The target is the CRISPR-associated endonuclease Cas2 from Ruminobacter.

Target sequence: MIGGVMMSDNNPKYVICYDVSDDKRRRSLVRCLNFYGDRVQGSVFEAFLDPDLLDEMQFKISKIIDDRTDSVFIYPLNGVTEALVKRMGANNYDVPERSSFFIM

Starting minibinder: MFEFEMTLFKSKKKKFYFVEVRKNGEPVATFLIWQKSSGKFTAAMIIHENGEIKVVENVPEEEIKETVKELVKKYLQ

Every structure here is computed rather than measured, and each change in binding is a model's prediction about that variant's interface.

## Candidate 1: Positions 9, 36, 44 and 57

Owing to F9->Y/K36->M/A44->I/E57->K, the complex is predicted to weaken, so the starting sequence remains the working design. Y9, on the binder's first strand, adds a hydrogen bond to target E82, and I44 gains packing against target C17 and V44. On the third strand, however, methionine cannot make the hydrogen bonds that K36 donates to target S43 and the backbone of target Y18. That loss may outweigh the gains, though no substitution is tested alone.

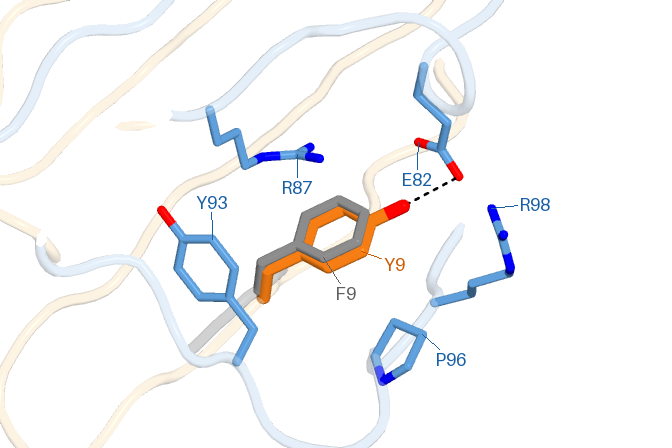
F9->Y beside target E82, Y93 and P96, with the old side chain in gray, the new one in orange and the target's residues in blue. These views use one predicted model apiece and draw its polar contacts as dashes; only those that persist from model to model count as bonds in the text.

## Candidate 2: Positions 5 and 55

In this binder, E5->S/V55->L leaves predicted binding about the same, and neither substitution is kept. Position 5 only grazes the target either way. L55, on the fifth strand, rests on target Q41 and V44 as valine does, but without the backbone hydrogen bond to Q41. The binder's first strand, which pairs with the target's C-terminal strand, also slips: F2 and F4 now pair with target M104 and F102 instead of I103 and F101.

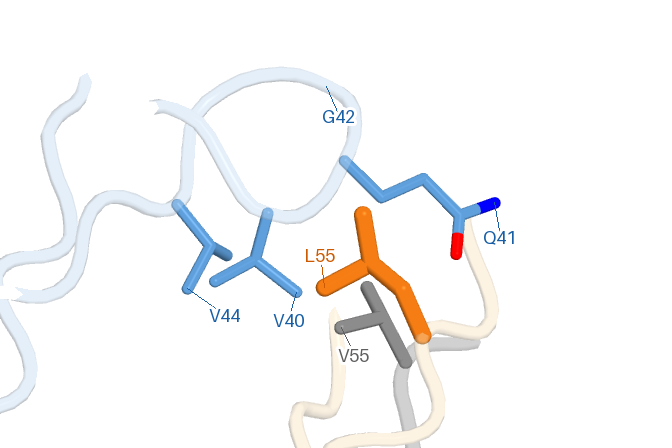
V55->L near target V40, Q41 and V44.

## Candidate 3: Positions 11 and 53

With S11->I/I53->Y, the model expects a looser binder, and the pair is dropped. Y53 keeps the fifth strand's contacts with target V15 and V40 and adds a hydrogen bond to target E46. Loop residue 11 switches from target Y93 to F73. Elsewhere, binder K10 loses its salt bridge to target E97 and binder M6 leaves target F101, so the local gain may come at the first strand's expense.

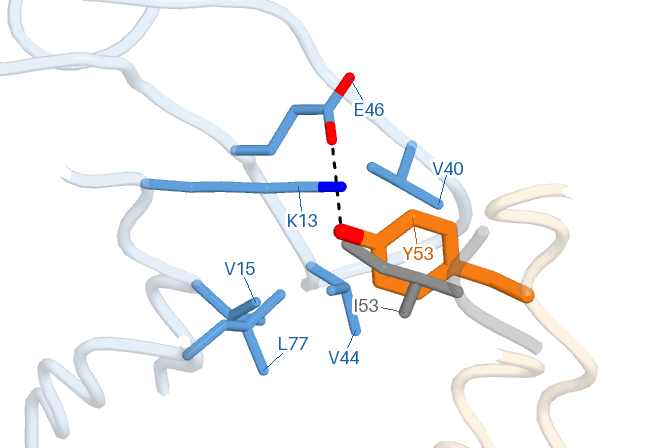
I53->Y among target V15, V40 and E46.

## Candidate 4: Positions 5 and 13

If the binder takes E5->L/K13->V, the complex is expected to form more readily, and this becomes the working design. The substituted residues offer little explanation: position 5 still just brushes target S99 and S100, and loop position 13 has no lasting contact before or after. Binder P27 and I53 do gain packing against target V80 and L77, respectively, which suggests an indirect change in how the binder sits.

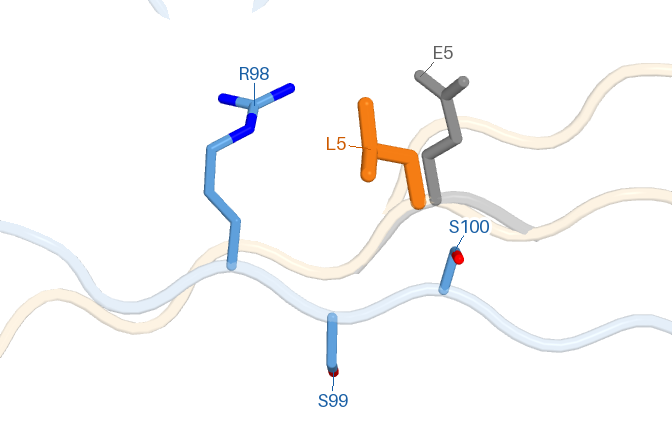
E5->L beside target R98, S99 and S100.

## Candidate 5: Positions 5, 20, 34 and 65

Modelling L5->T/E20->I/W34->F/K65->E suggests better binding, and all four substitutions enter the working design. On the second strand, I20 packs against target V80, a nonpolar partner that glutamate hardly reaches. F34, on the third, gives up tryptophan's hydrogen bond to the backbone of target Y18 but still covers target C17, V44 and F73. T5 stays peripheral.

The first strand also shifts, pairing binder F2 with target M104, while helix position 65 moves from target F101 to F102. The new hydrophobic contact at position 20 plausibly helps, but its share cannot be separated out.

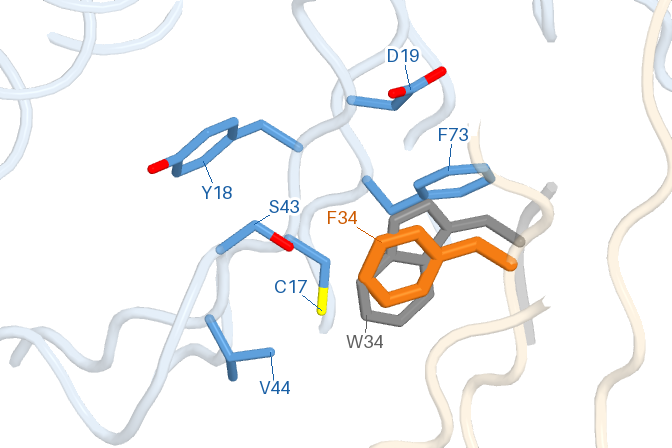
W34->F near target C17, Y18, V44 and F73.

## Candidate 6: Positions 3 and 18

Owing to E3->V/F18->V, the modelled complex weakens, and the working design stands. Binder F18, on the second strand, spreads its ring across target Y75, T81, E82 and V85, whereas valine reaches only E82. V3 also loses glutamate's packing against target F101. The likeliest reading is that position 18 needs a large side chain to fill its space.

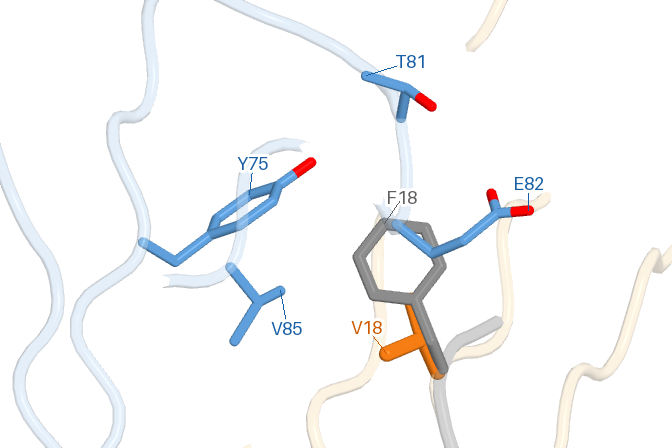
F18->V facing target Y75, T81, E82 and V85.

## Candidate 7: Positions 4, 14, 32 and 36

In this binder, F4->E/K14->I/L32->I/K36->I sharply reduces predicted binding, and the set is discarded. E4 puts a charge where phenylalanine lies against target F102 and M104, and its backbone pairs with F101 instead. Isoleucine at loop position 14 removes the salt bridge to target D19, while I36 removes the neighboring hydrogen bonds. I32 gains contact with target V15, apparently too little to offset greasy residues at a polar site and a charged one at a greasy site.

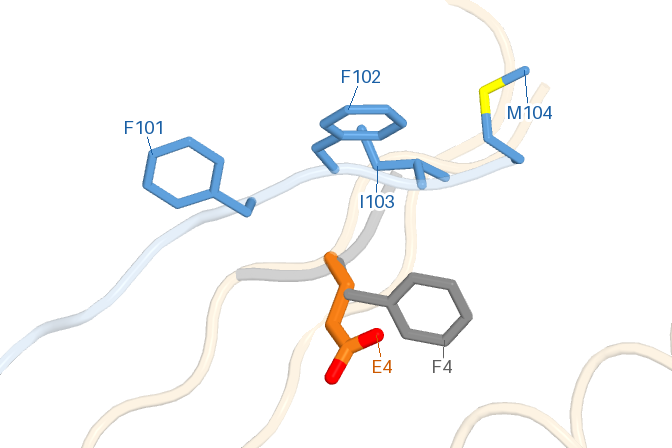
F4->E beside target F101, F102 and M104.

## Candidate 8: Positions 2 and 3

With F2->W/E3->H, predicted binding is roughly on par with the working design, which stays unchanged. W2 pairs with target I103 instead of M104, H3 rests on target S100 and F102, and binder F4 moves over to target F101 and I103. The strand seems able to use either alignment, perhaps because both give F4 hydrophobic partners.

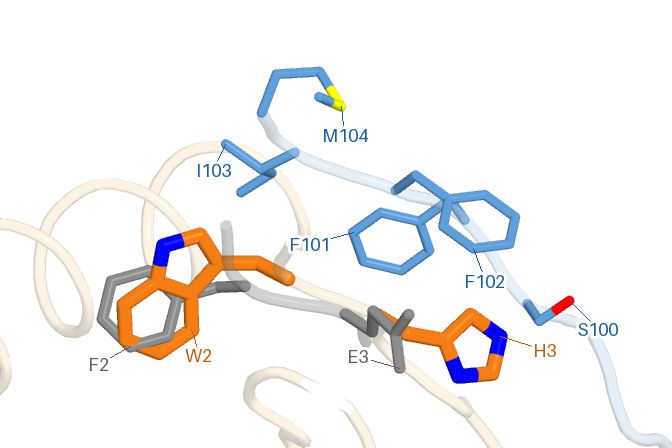
F2->W/E3->H along target S100 through M104.

## Candidate 9: Positions 6, 8, 9 and 57

If the binder takes M6->L/L8->S/F9->L/E57->N, the complex is expected to form less readily, so none is adopted. L6 lacks methionine's packing against target F102, and S8 loses both packing and backbone pairing with target R98. L9 keeps target R87 and P96 but lets go of E82 and V95. Since position 57 remains marginal, thinner packing along the first strand is the more plausible cause.

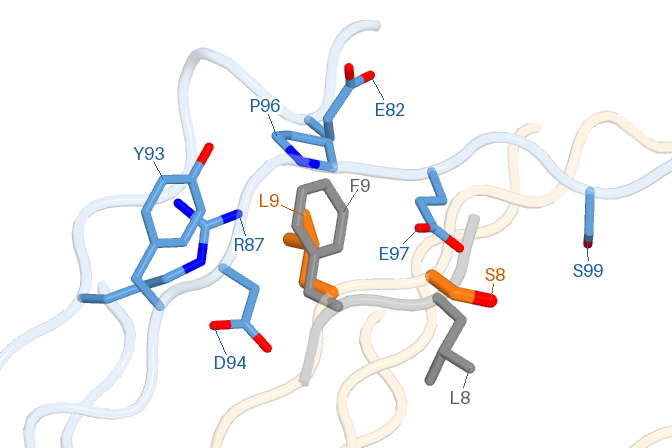
F9->L/L8->S near target E82, R87, P96 and E97.

## Candidate 10: Positions 9 and 34

Modelling F9->L/F34->M suggests poorer binding, and both phenylalanines stay. This time L9 contacts target E82 and E97, leaving R87, V95 and P96. M34 keeps target C17 and F73 but trades V44 for the more polar surroundings of Y18, D19 and S71. Flat, rigid rings may fit these surfaces better than flexible aliphatic chains, although either substitution could be responsible.

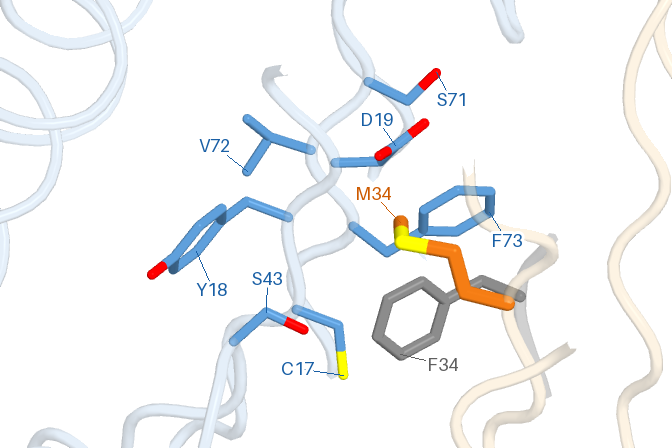
F34->M near target C17, D19, S71 and F73.

## Candidate 11: Positions 4 and 6

Owing to F4->L/M6->E, the complex is predicted to weaken, and the working design is retained. Both binder residues leave target F102 for F101 as the strand shifts, and binder F2 loses its packing against target M104. A similar shift is harmless in candidate 8, so the likelier problem is the smaller side chain at position 4 or the charge placed against an aromatic ring at position 6.

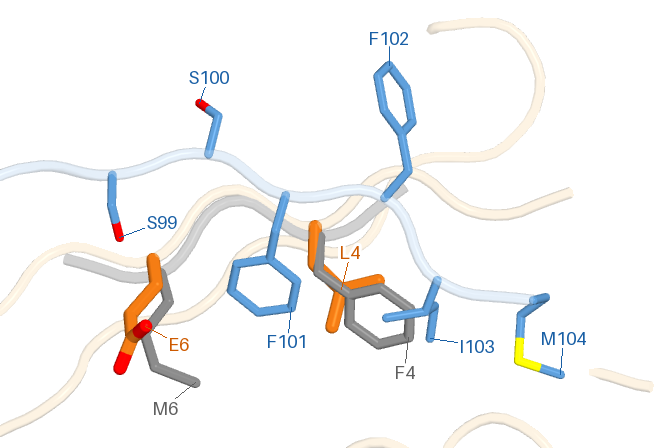
F4->L/M6->E along target S99 through M104.

## Candidate 12: Positions 34 and 46

In this binder, F34->K/I46->Y greatly reduces predicted binding and is rejected. The model cannot place the binder reliably, so there are no new contacts to interpret. In the working design, F34 covers target C17, V44 and F73, and I46, on the fourth strand, nestles against target V15, Y75 and L77. Burying a charge at the first site or crowding the second could each disrupt this hydrophobic face.

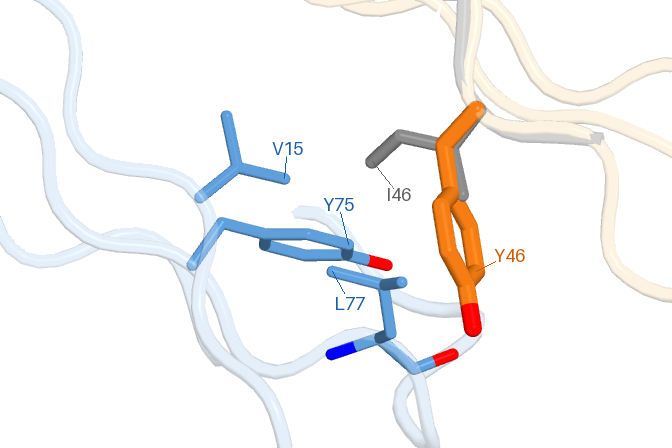
I46->Y with target V15, Y75 and L77, shown by laying the variant onto the earlier design's pose.

## Candidate 13: Positions 18 and 36

With F18->Y/K36->R, the model expects a tighter binder, and this becomes the working design. Binder Y18 preserves the ring's packing, while its hydroxyl adds hydrogen bonds to target Y75 and the backbone of T81. R36 keeps the hydrogen bond to target S43 and exchanges the one to the backbone of target Y18 for a salt bridge with D19. Both substitutions extend chemistry that already suits the site, and either or both may account for the gain.

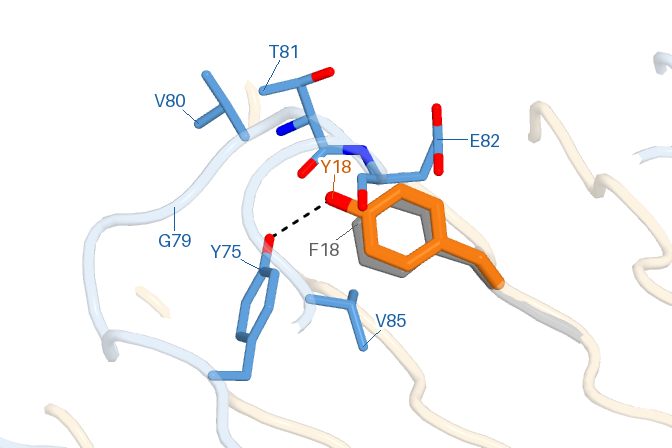
F18->Y among target Y75, T81, E82 and V85.

## Candidate 14: Positions 4, 10, 20 and 53

If the binder takes F4->I/K10->E/I20->Y/I53->V, the complex is expected to form far less readily, and the set is dropped. E10 reverses the charge that pairs with target E97, losing the salt bridge along with the backbone bond to target V95. I4 leaves target F102 and M104, the shorter V53 no longer reaches target V15, and Y20 simply maintains contact with target V80. Charge repulsion and reduced packing may well add up here.

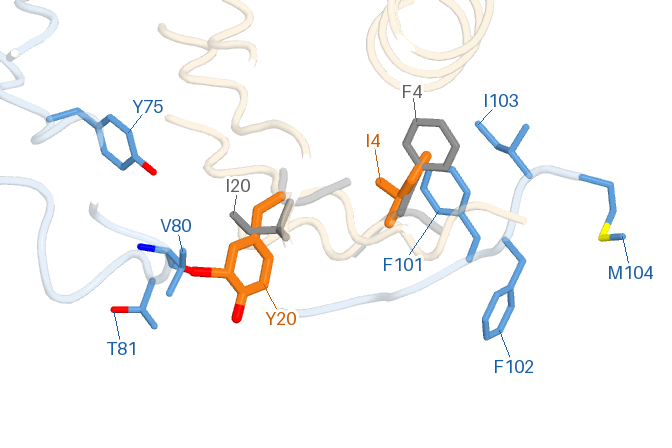
F4->I/I20->Y with target V80 and F101 through M104.

## Candidate 15: Positions 2, 14, 16 and 65

Modelling F2->L/K14->P/F16->H/E65->D suggests much poorer binding, so the working design holds. P14 can form neither lysine's salt bridge with target D19 nor its hydrogen bond to the backbone of target T69. H16, on the second strand, keeps target F73 but loses V85. L2 comes away from target M104, and the shorter D65 from target F102. With every substitution giving something up, the damage is probably shared.

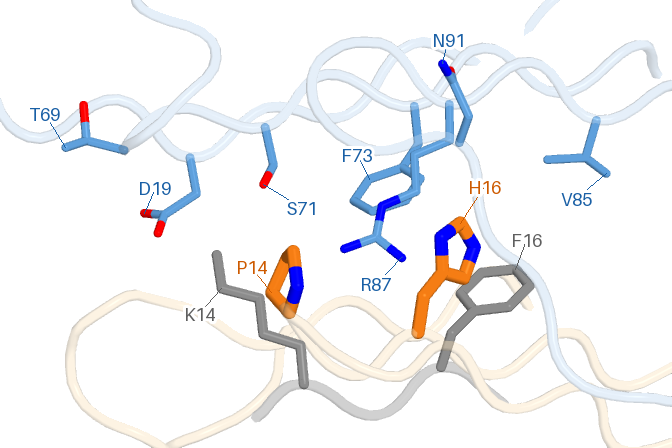
K14->P/F16->H near target D19, T69, F73 and V85.

## Candidate 16: Positions 2 and 14

Owing to F2->L/K14->R, the predicted complex weakens, and neither is carried forward. L2 keeps its backbone pairing with target M104 but not the side-chain packing. R14 preserves the salt bridge to target D19, yet swaps the hydrogen bond to T69 for contact with N91. Conserving charge and hydrophobicity seems insufficient when the shapes change.

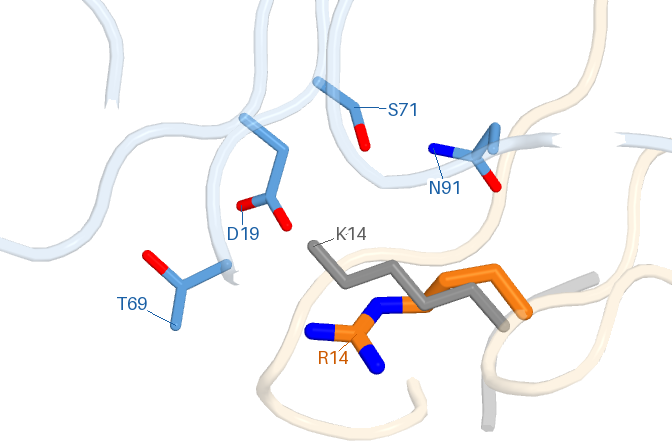
K14->R near target D19, T69 and N91.

## Candidate 17: Positions 4, 5, 30 and 36

In this binder, F4->R/T5->S/T30->V/R36->K strongly reduces predicted binding, and the set is discarded. R4 keeps its backbone pairing and contacts with target F102 and M104, but loses I103 and brings a charge to a nonpolar patch. K36 gives up the salt bridge to target D19 and regains its bond to the backbone of target Y18. S5 remains peripheral, and V30 still meets target Y75. Positions 4 and 36 are the natural suspects, though these modest contact changes do not fully explain so large a drop.

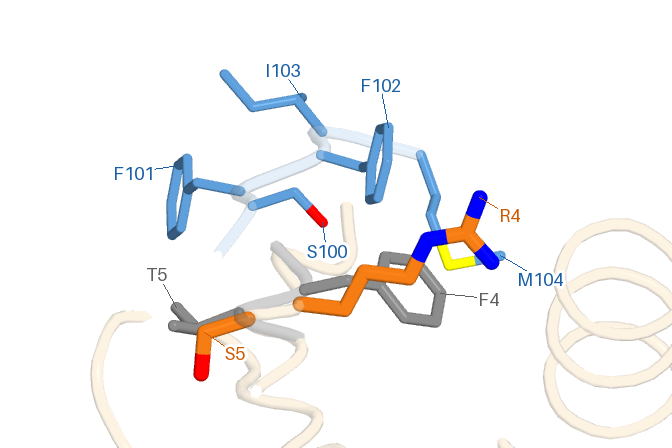
F4->R/T5->S along target S100 through M104.

## The resulting design

The best design is candidate 13, which carries E5->T/K13->V/F18->Y/E20->I/W34->F/K36->R/K65->E relative to the start. It is predicted to bind far better than the starting sequence, and its interface is modelled with confidence.

Final sequence: MFEFTMTLFKSKVKKFYYVIVRKNGEPVATFLIFQRSSGKFTAAMIIHENGEIKVVENVPEEEIEETVKELVKKYLQ

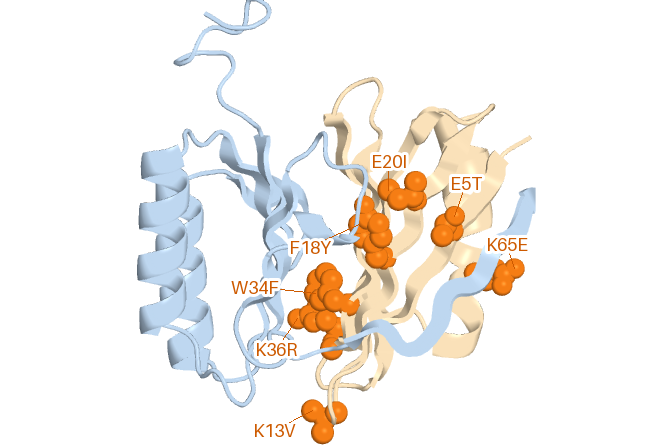
The whole final complex, with the target in pale blue, the binder in pale orange and the side chains that differ from the start as orange spheres.

## What this target wants

The predictions favor a binder whose first strand pairs with the target's C-terminal stretch, from V95 to M104. The exact alignment can vary, but F4, M6, L8 and F9 supply hydrophobic packing, and K10 meets target E97. Every candidate that replaces F4 or F9 fares worse, though always alongside other substitutions.

Across the binder's sheet, the favored side chains are aromatic at 16, 18 and 34 and branched and nonpolar at 20, 46 and 53, covering target V15, C17, V40, F73, Y75, V80 and V85. Tyrosine at 18 adds hydrogen bonds without sacrificing packing. Around target D19, the model prefers positive residues, with lysine at binder position 14 and arginine at 36.

The predictions argue against charges on the hydrophobic patches, smaller replacements for well-packed rings, and removing the positive residues that face target D19 and E97. An added hydrogen bond appears most useful when the contacts around it survive.